Student: An arginine sits in a loop of this target, just after a tryptophan, a glutamine and a leucine, so a positive charge lies close to greasy side chains. The protein is a DUF2188 domain-containing protein from Hyphomicrobiales, possibly just one domain of it.

The target reads: MPIYRLEPVDRDSPHWQRSWHRDVCLVGAASEAEARELAAAVFDQVVRHQGREPLVAPWSNKDLVTCTEADSVPDHMAEGMVALPDGLGGWQLRGQGVDSTEIDS

The starting nanobody reads: QVQLVESGGGSAQPGGSLRLSCAVSGSTDNIELAGWFRQAPGKQRELVARIKVSDGSTNYADSVKGRFTISRDNGWNTVYLQSNSLKPEDSAVYYCNVLEFFTDTGAIRAYWGQGTQVTVSS

How should I read the results?

Tutor: Every structure and every change in binding here is calculated by a model, not measured. Numbering runs sequentially along each chain, with no antibody scheme. Each candidate is compared with the running best, initially the starting nanobody, which the model cannot place confidently on the target.

Student: What does T105I do in the binder's CDR3?

Tutor: Computed binding goes up. A pose emerges in which I105 rests against target H76 and L93 and forms a backbone-to-backbone hydrogen bond with L93. Replacing threonine's hydroxyl with hydrocarbon probably suits that leucine neighbour. This becomes the running best.

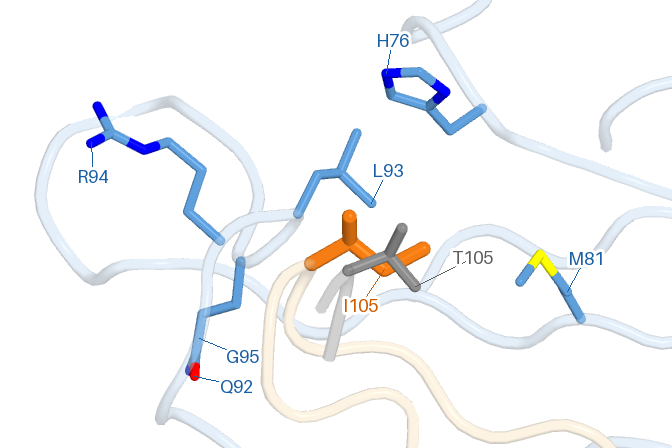
T105I near target H76 and L93, with the old side chain gray, the new one orange and target residues blue. Dashes in these pictures mark polar contacts in a single prediction; the text goes by what most predictions agree on, which may be fewer bonds.

Student: And S57R, in CDR2?

Tutor: It is predicted to bind worse, so serine stays. S57 had no consistent contact with the target, and with arginine the pose becomes uncertain. The contacts don't explain why.

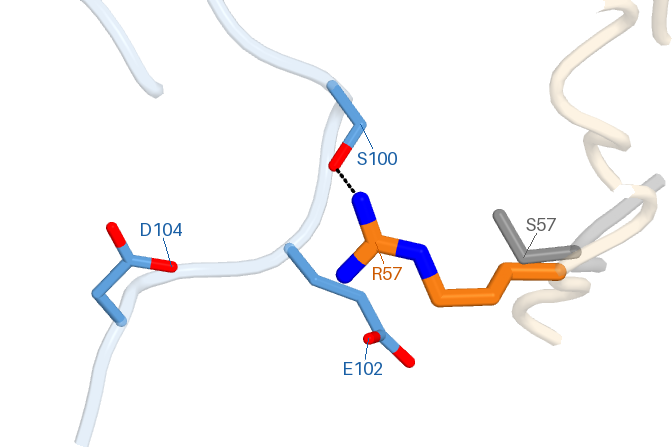
S57R with target S100, E102 and D104.

Student: What about L33A/I105T/R109P, spanning CDR1 and CDR3?

Tutor: That candidate ranks far worse and has no reliable pose. Binder L33 had no regular partner, but I105 lay against target H76 and L93, while binder R109 leaned on target M81 and hydrogen-bonded to the backbone of E79. Undoing the helpful isoleucine probably contributes, though the blame can't be divided among simultaneous swaps.

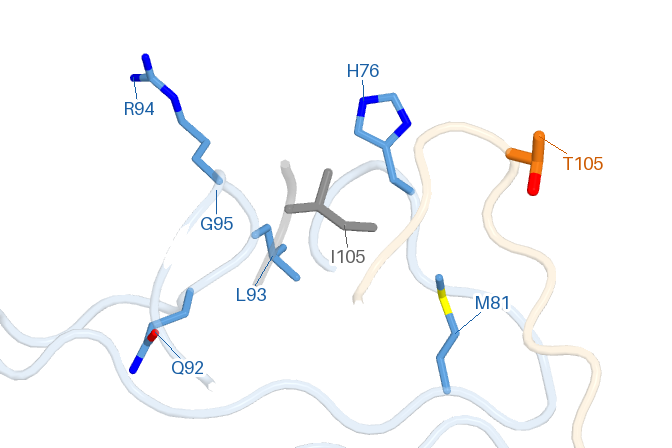
I105T, laid onto the earlier design's pose, with target H76, L93 and R94.

Student: How does L99G in CDR3 fare?

Tutor: Computed binding goes down. The leucine sat against V42 on a target helix, and with glycine the model can't settle on a placement. Losing that hydrophobic contact and loosening the backbone could both matter.

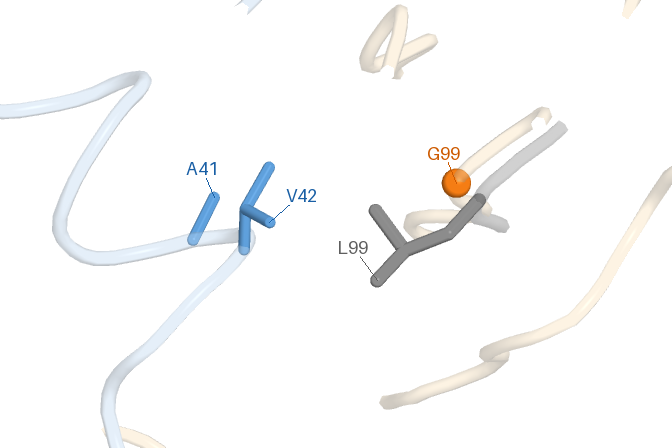
L99G beside target A41 and V42.

Student: What happens with G106N, also in CDR3?

Tutor: The ranking is about the same, so glycine remains. It only grazed target V82, A83, L84, Q92 and L93. Asparagine presses against L84, Q92 and L93 and hydrogen-bonds to the backbones of target L84 and P85. Those bonds may merely repay the cost of taking a polar group out of water.

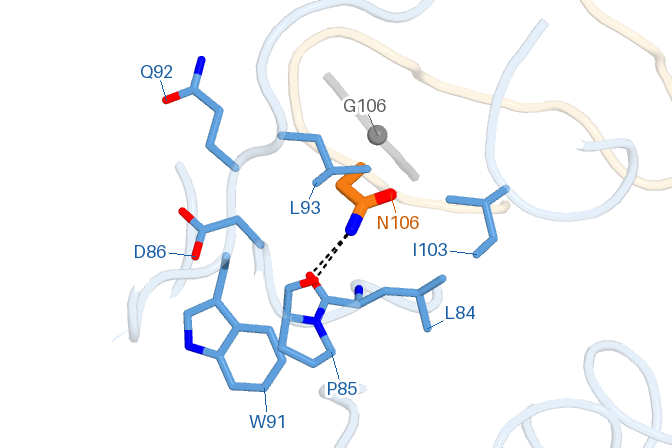
G106N among target L84, P85, Q92 and L93.

Student: And A110V, further along that loop?

Tutor: It is predicted to bind better and joins T105I in the running best. Alanine already paired its backbone with G80 on a target strand. Valine keeps that bond and also reaches L38 and A41 on the target helix. A small, branched hydrophobic side chain seems to fill the space well.

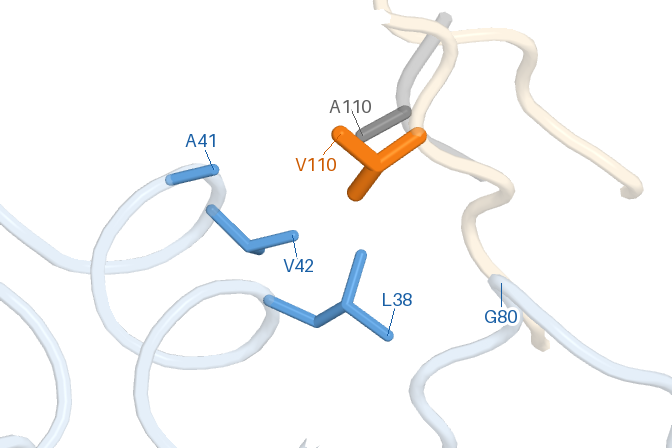
A110V with target L38, A41 and G80.

Student: What does F101W do in CDR3?

Tutor: This one ranks worse. Phenylalanine lay against target V98, whereas tryptophan gives that up and only brushes target W20. In this pose the larger ring apparently finds no snug seat.

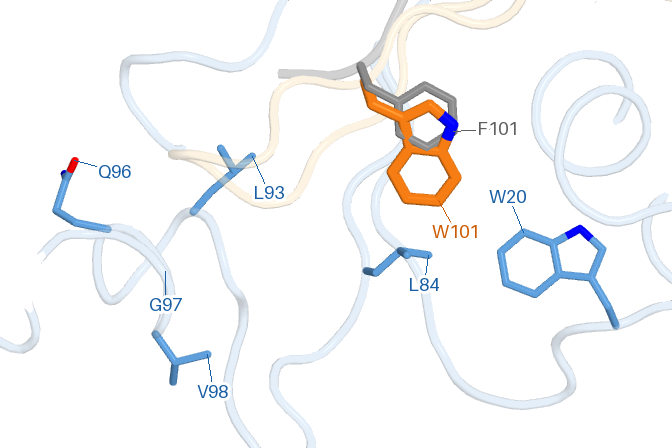
F101W near target W20 and V98.

Student: How about A107F in the same loop?

Tutor: Computed binding drops. Alanine made only glancing contact with target M81, V82 and L93. Phenylalanine spreads across target P74, H76, M77, M81 and A83, and the binder's framework Q44 gains contact with target S60. That looks like a richer interface, so the contacts don't account for the result.

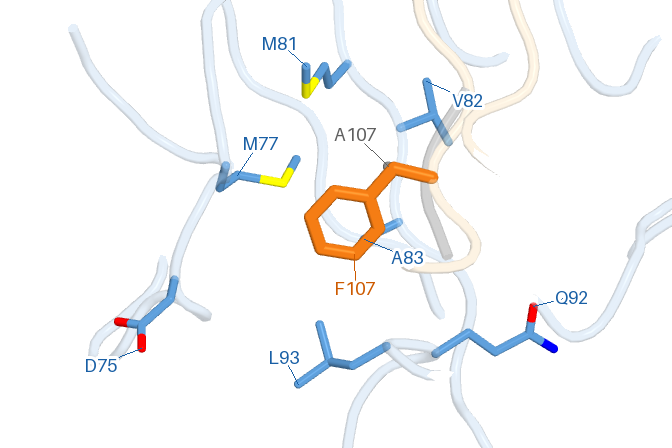
A107F with target M77, M81 and A83.

Student: What about I31W in CDR1?

Tutor: The candidate is predicted to bind far worse. I31 had no stable partner on the target, yet tryptophan leaves the pose unresolved. No lost contact at that position explains it.

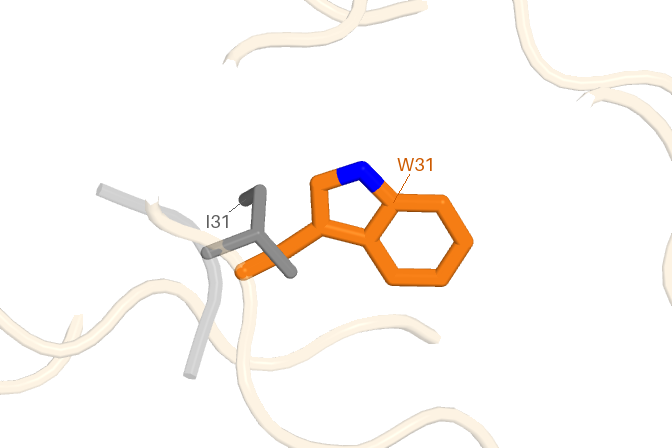
I31W, with no target residue close enough to be drawn.

Student: And R109P on its own?

Tutor: It ranks far worse, again without a trustworthy pose. The arginine's contact with target M81 and its hydrogen bond to the E79 backbone are gone. Proline also lacks a backbone NH and restricts the chain, which could disturb the pairing of neighbouring binder V110 with target G80.

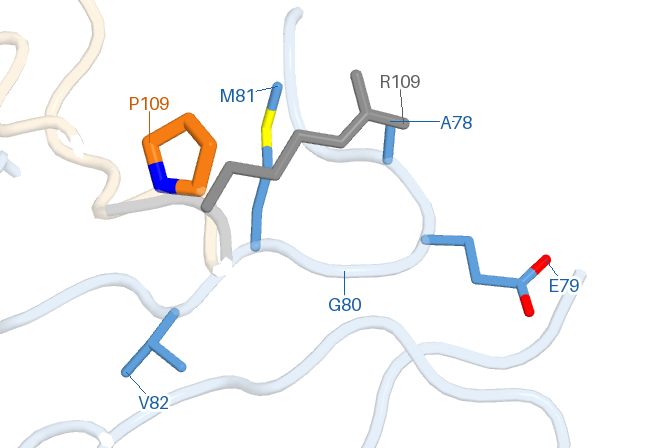
R109P beside target E79, G80 and M81.

Student: What comes of L99I/F101W/A107F, all in CDR3?

Tutor: Computed binding falls steeply. Binder L99 had touched target V42, F101 had touched V98, and A107 had skimmed the target around M81. Now the nanobody has no dependable placement. Both aromatic swaps were already unfavorable singly, and this candidate can't reveal the isoleucine's share.

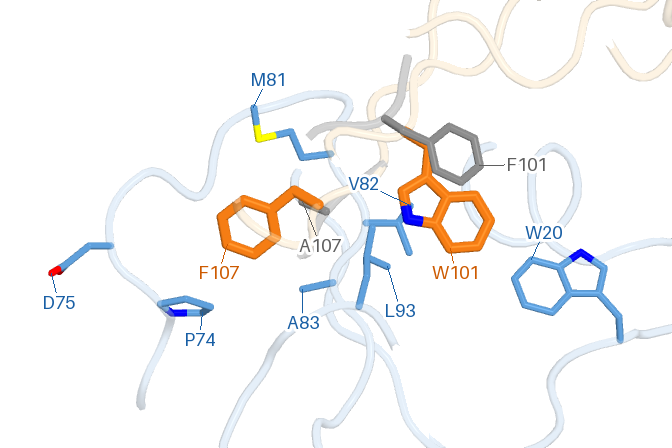
The A107F and F101W swaps with target W20, P74, M81 and A83.

Student: And F101W/G106P/A107F?

Tutor: That combination ranks better and becomes the running best. The pose shifts. Binder W101 leaves target V98 for L84, Q92, L93 and R94. P106 packs against target W91 and L93, where glycine made only faint contacts, and F107 covers target P74, H76, M77, M81 and A83.

Elsewhere, binder F102 loses target M81, but CDR1 engages target R94 through a hydrogen bond from the N30 backbone and a salt bridge from E32. Binder R50 also bonds to the backbone of target V42. Proline may stiffen CDR3 into a shape that accommodates both rings, but this gain belongs to the swaps as a group.

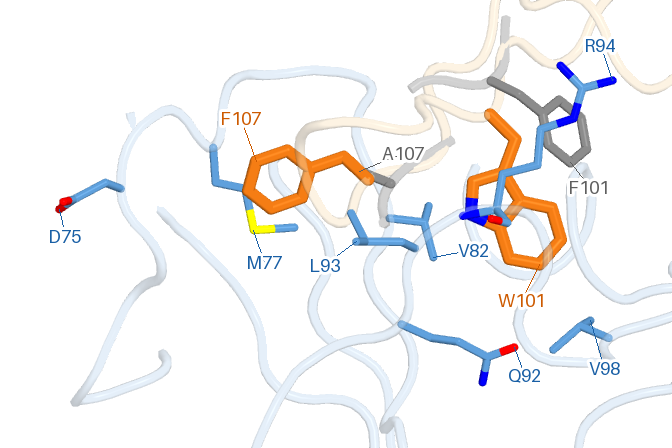
The A107F and F101W swaps with target M77, Q92, L93 and R94.

Student: What does I31W do in this background?

Tutor: Now it is predicted to bind better, and it is carried forward. I31 only just reached target R94, while W31 hydrogen-bonds to it through the binder's backbone. The ring has no clear partner, so it may help by shaping CDR1. The opposite result earlier suggests that this swap depends on the pose.

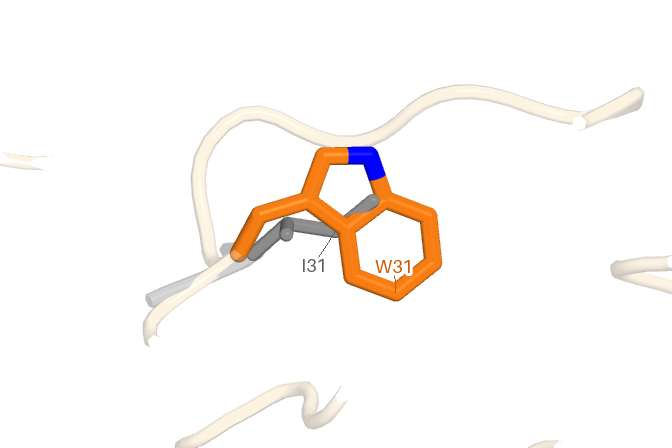
I31W in the newer background, with no target residue near enough to be drawn.

Student: How does F102Q in CDR3 fare?

Tutor: Far worse in the ranking. F102 shared a backbone hydrogen bond with target R94, whereas glutamine lies against target M81. Binder N30, W31 and E32 all lose their links to R94 too. Since glutamine offers the same backbone atoms, the phenyl ring presumably helps hold the loops in position.

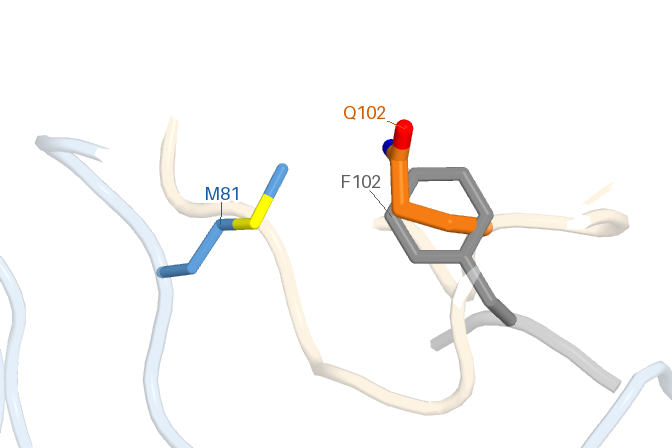
F102Q beside target M81.

Student: What about E32Y in CDR1?

Tutor: Computed binding is essentially unchanged, and glutamate stays. Tyrosine trades the salt bridge with target R94 for packing against R94 and D99 and hydrogen bonds to target D99 and T101. Binder L33 loses its contact with target T101. The gains and losses seem to cancel.

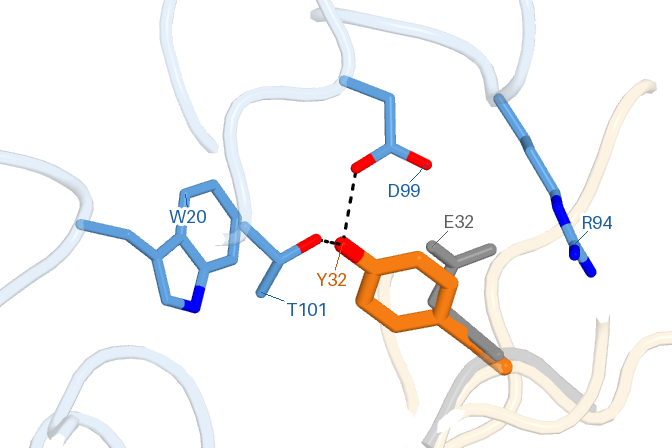
E32Y with target R94, D99 and T101.

Student: And L99I by itself?

Tutor: It is predicted to bind worse, although both side chains touch target V42. The differences lie elsewhere. Binder E32 and K52 pick up target S100 and T101 respectively, but binder L33 loses T101, N59 loses its packing on target V46, and W101 loses a hydrogen bond to the target's Q92 backbone. Branching closer to the backbone may nudge the whole fit.

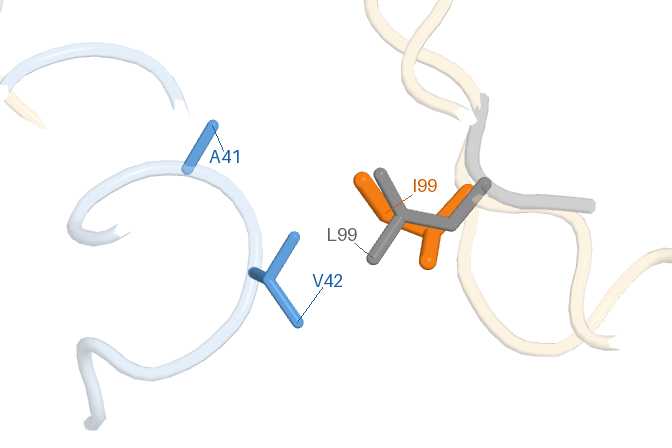
L99I next to target A41 and V42.

Student: What does V110R do?

Tutor: Computed binding goes down sharply, and no convincing pose remains. Valine nestled against target L38 while its backbone bonded to G80. A spot that accepts alanine and prefers valine is probably too tight and greasy for a long, charged side chain.

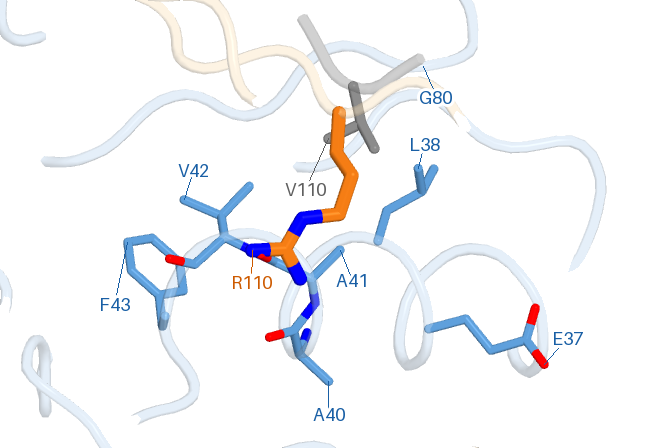
V110R, laid onto the earlier design's pose, with target L38, A41, V42 and G80.

Student: And P106G?

Tutor: The candidate ranks far worse. Proline sat against target W91 and L93, and with glycine the model loses confidence in the placement. This isolates the proline: glycine was workable in the earlier loop, but the version carrying W101 and F107 appears to need proline's rigidity, its packing, or both.

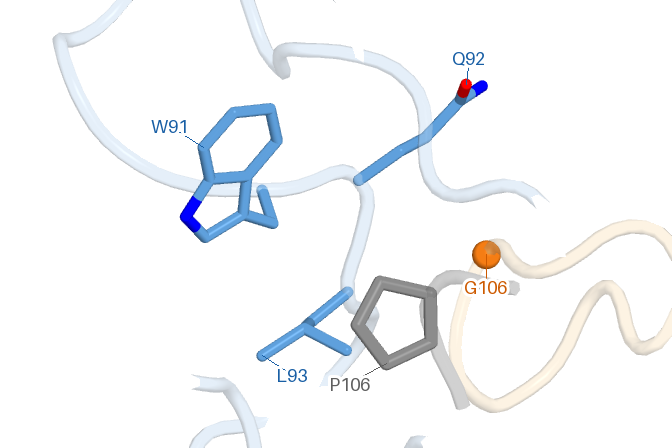
P106G with target W91, Q92 and L93.

Student: Which design comes out best overall?

Tutor: The one carrying I31W/F101W/T105I/G106P/A107F/A110V. It ranks far better than the start and has a confident predicted interface, though whether it really binds is unknown.

Its sequence is: QVQLVESGGGSAQPGGSLRLSCAVSGSTDNWELAGWFRQAPGKQRELVARIKVSDGSTNYADSVKGRFTISRDNGWNTVYLQSNSLKPEDSAVYYCNVLEWFTDIPFIRVYWGQGTQVTVSS

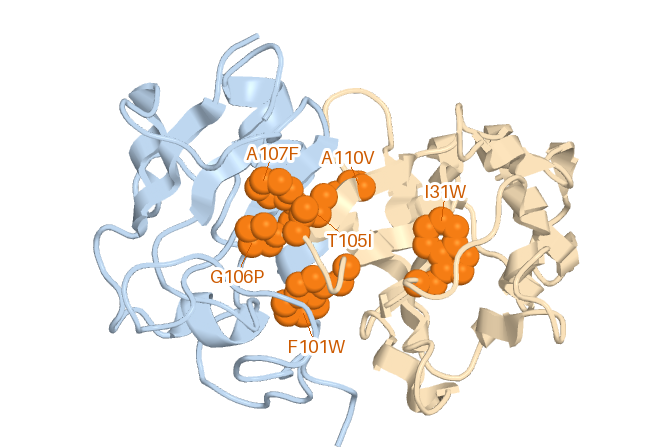
The final complex, with the target pale blue, the binder pale orange and side chains that differ from the start as orange spheres.

Student: So what does this target want from a binder?

Tutor: The predictions favor a CDR3 that pairs its backbone with the target's G80 and V82, through binder V110 and I108, and surrounds that pairing with hydrophobic side chains. Toward the target helix, they favor leucine at binder 99 against V42 and valine at 110 against L38, with framework F37 and W112 resting on target A41. Arginine suits binder 109, over target M81.

On the target's loops, they favor W101, P106 and F107 as a set, covering the surface around target L93, W91 and M77. Isoleucine at binder 105 helped establish the first pose, though it has no clear contact in the final one. Target R94 gathers backbone bonds from binder N30, W31 and F102, plus a salt bridge from E32, where tyrosine does about as well.

They disfavor glycine or isoleucine at binder 99, glutamine at 102, proline at 109, arginine at 57 or 110, and large rings added at 31, 101 or 107 without proline at 106.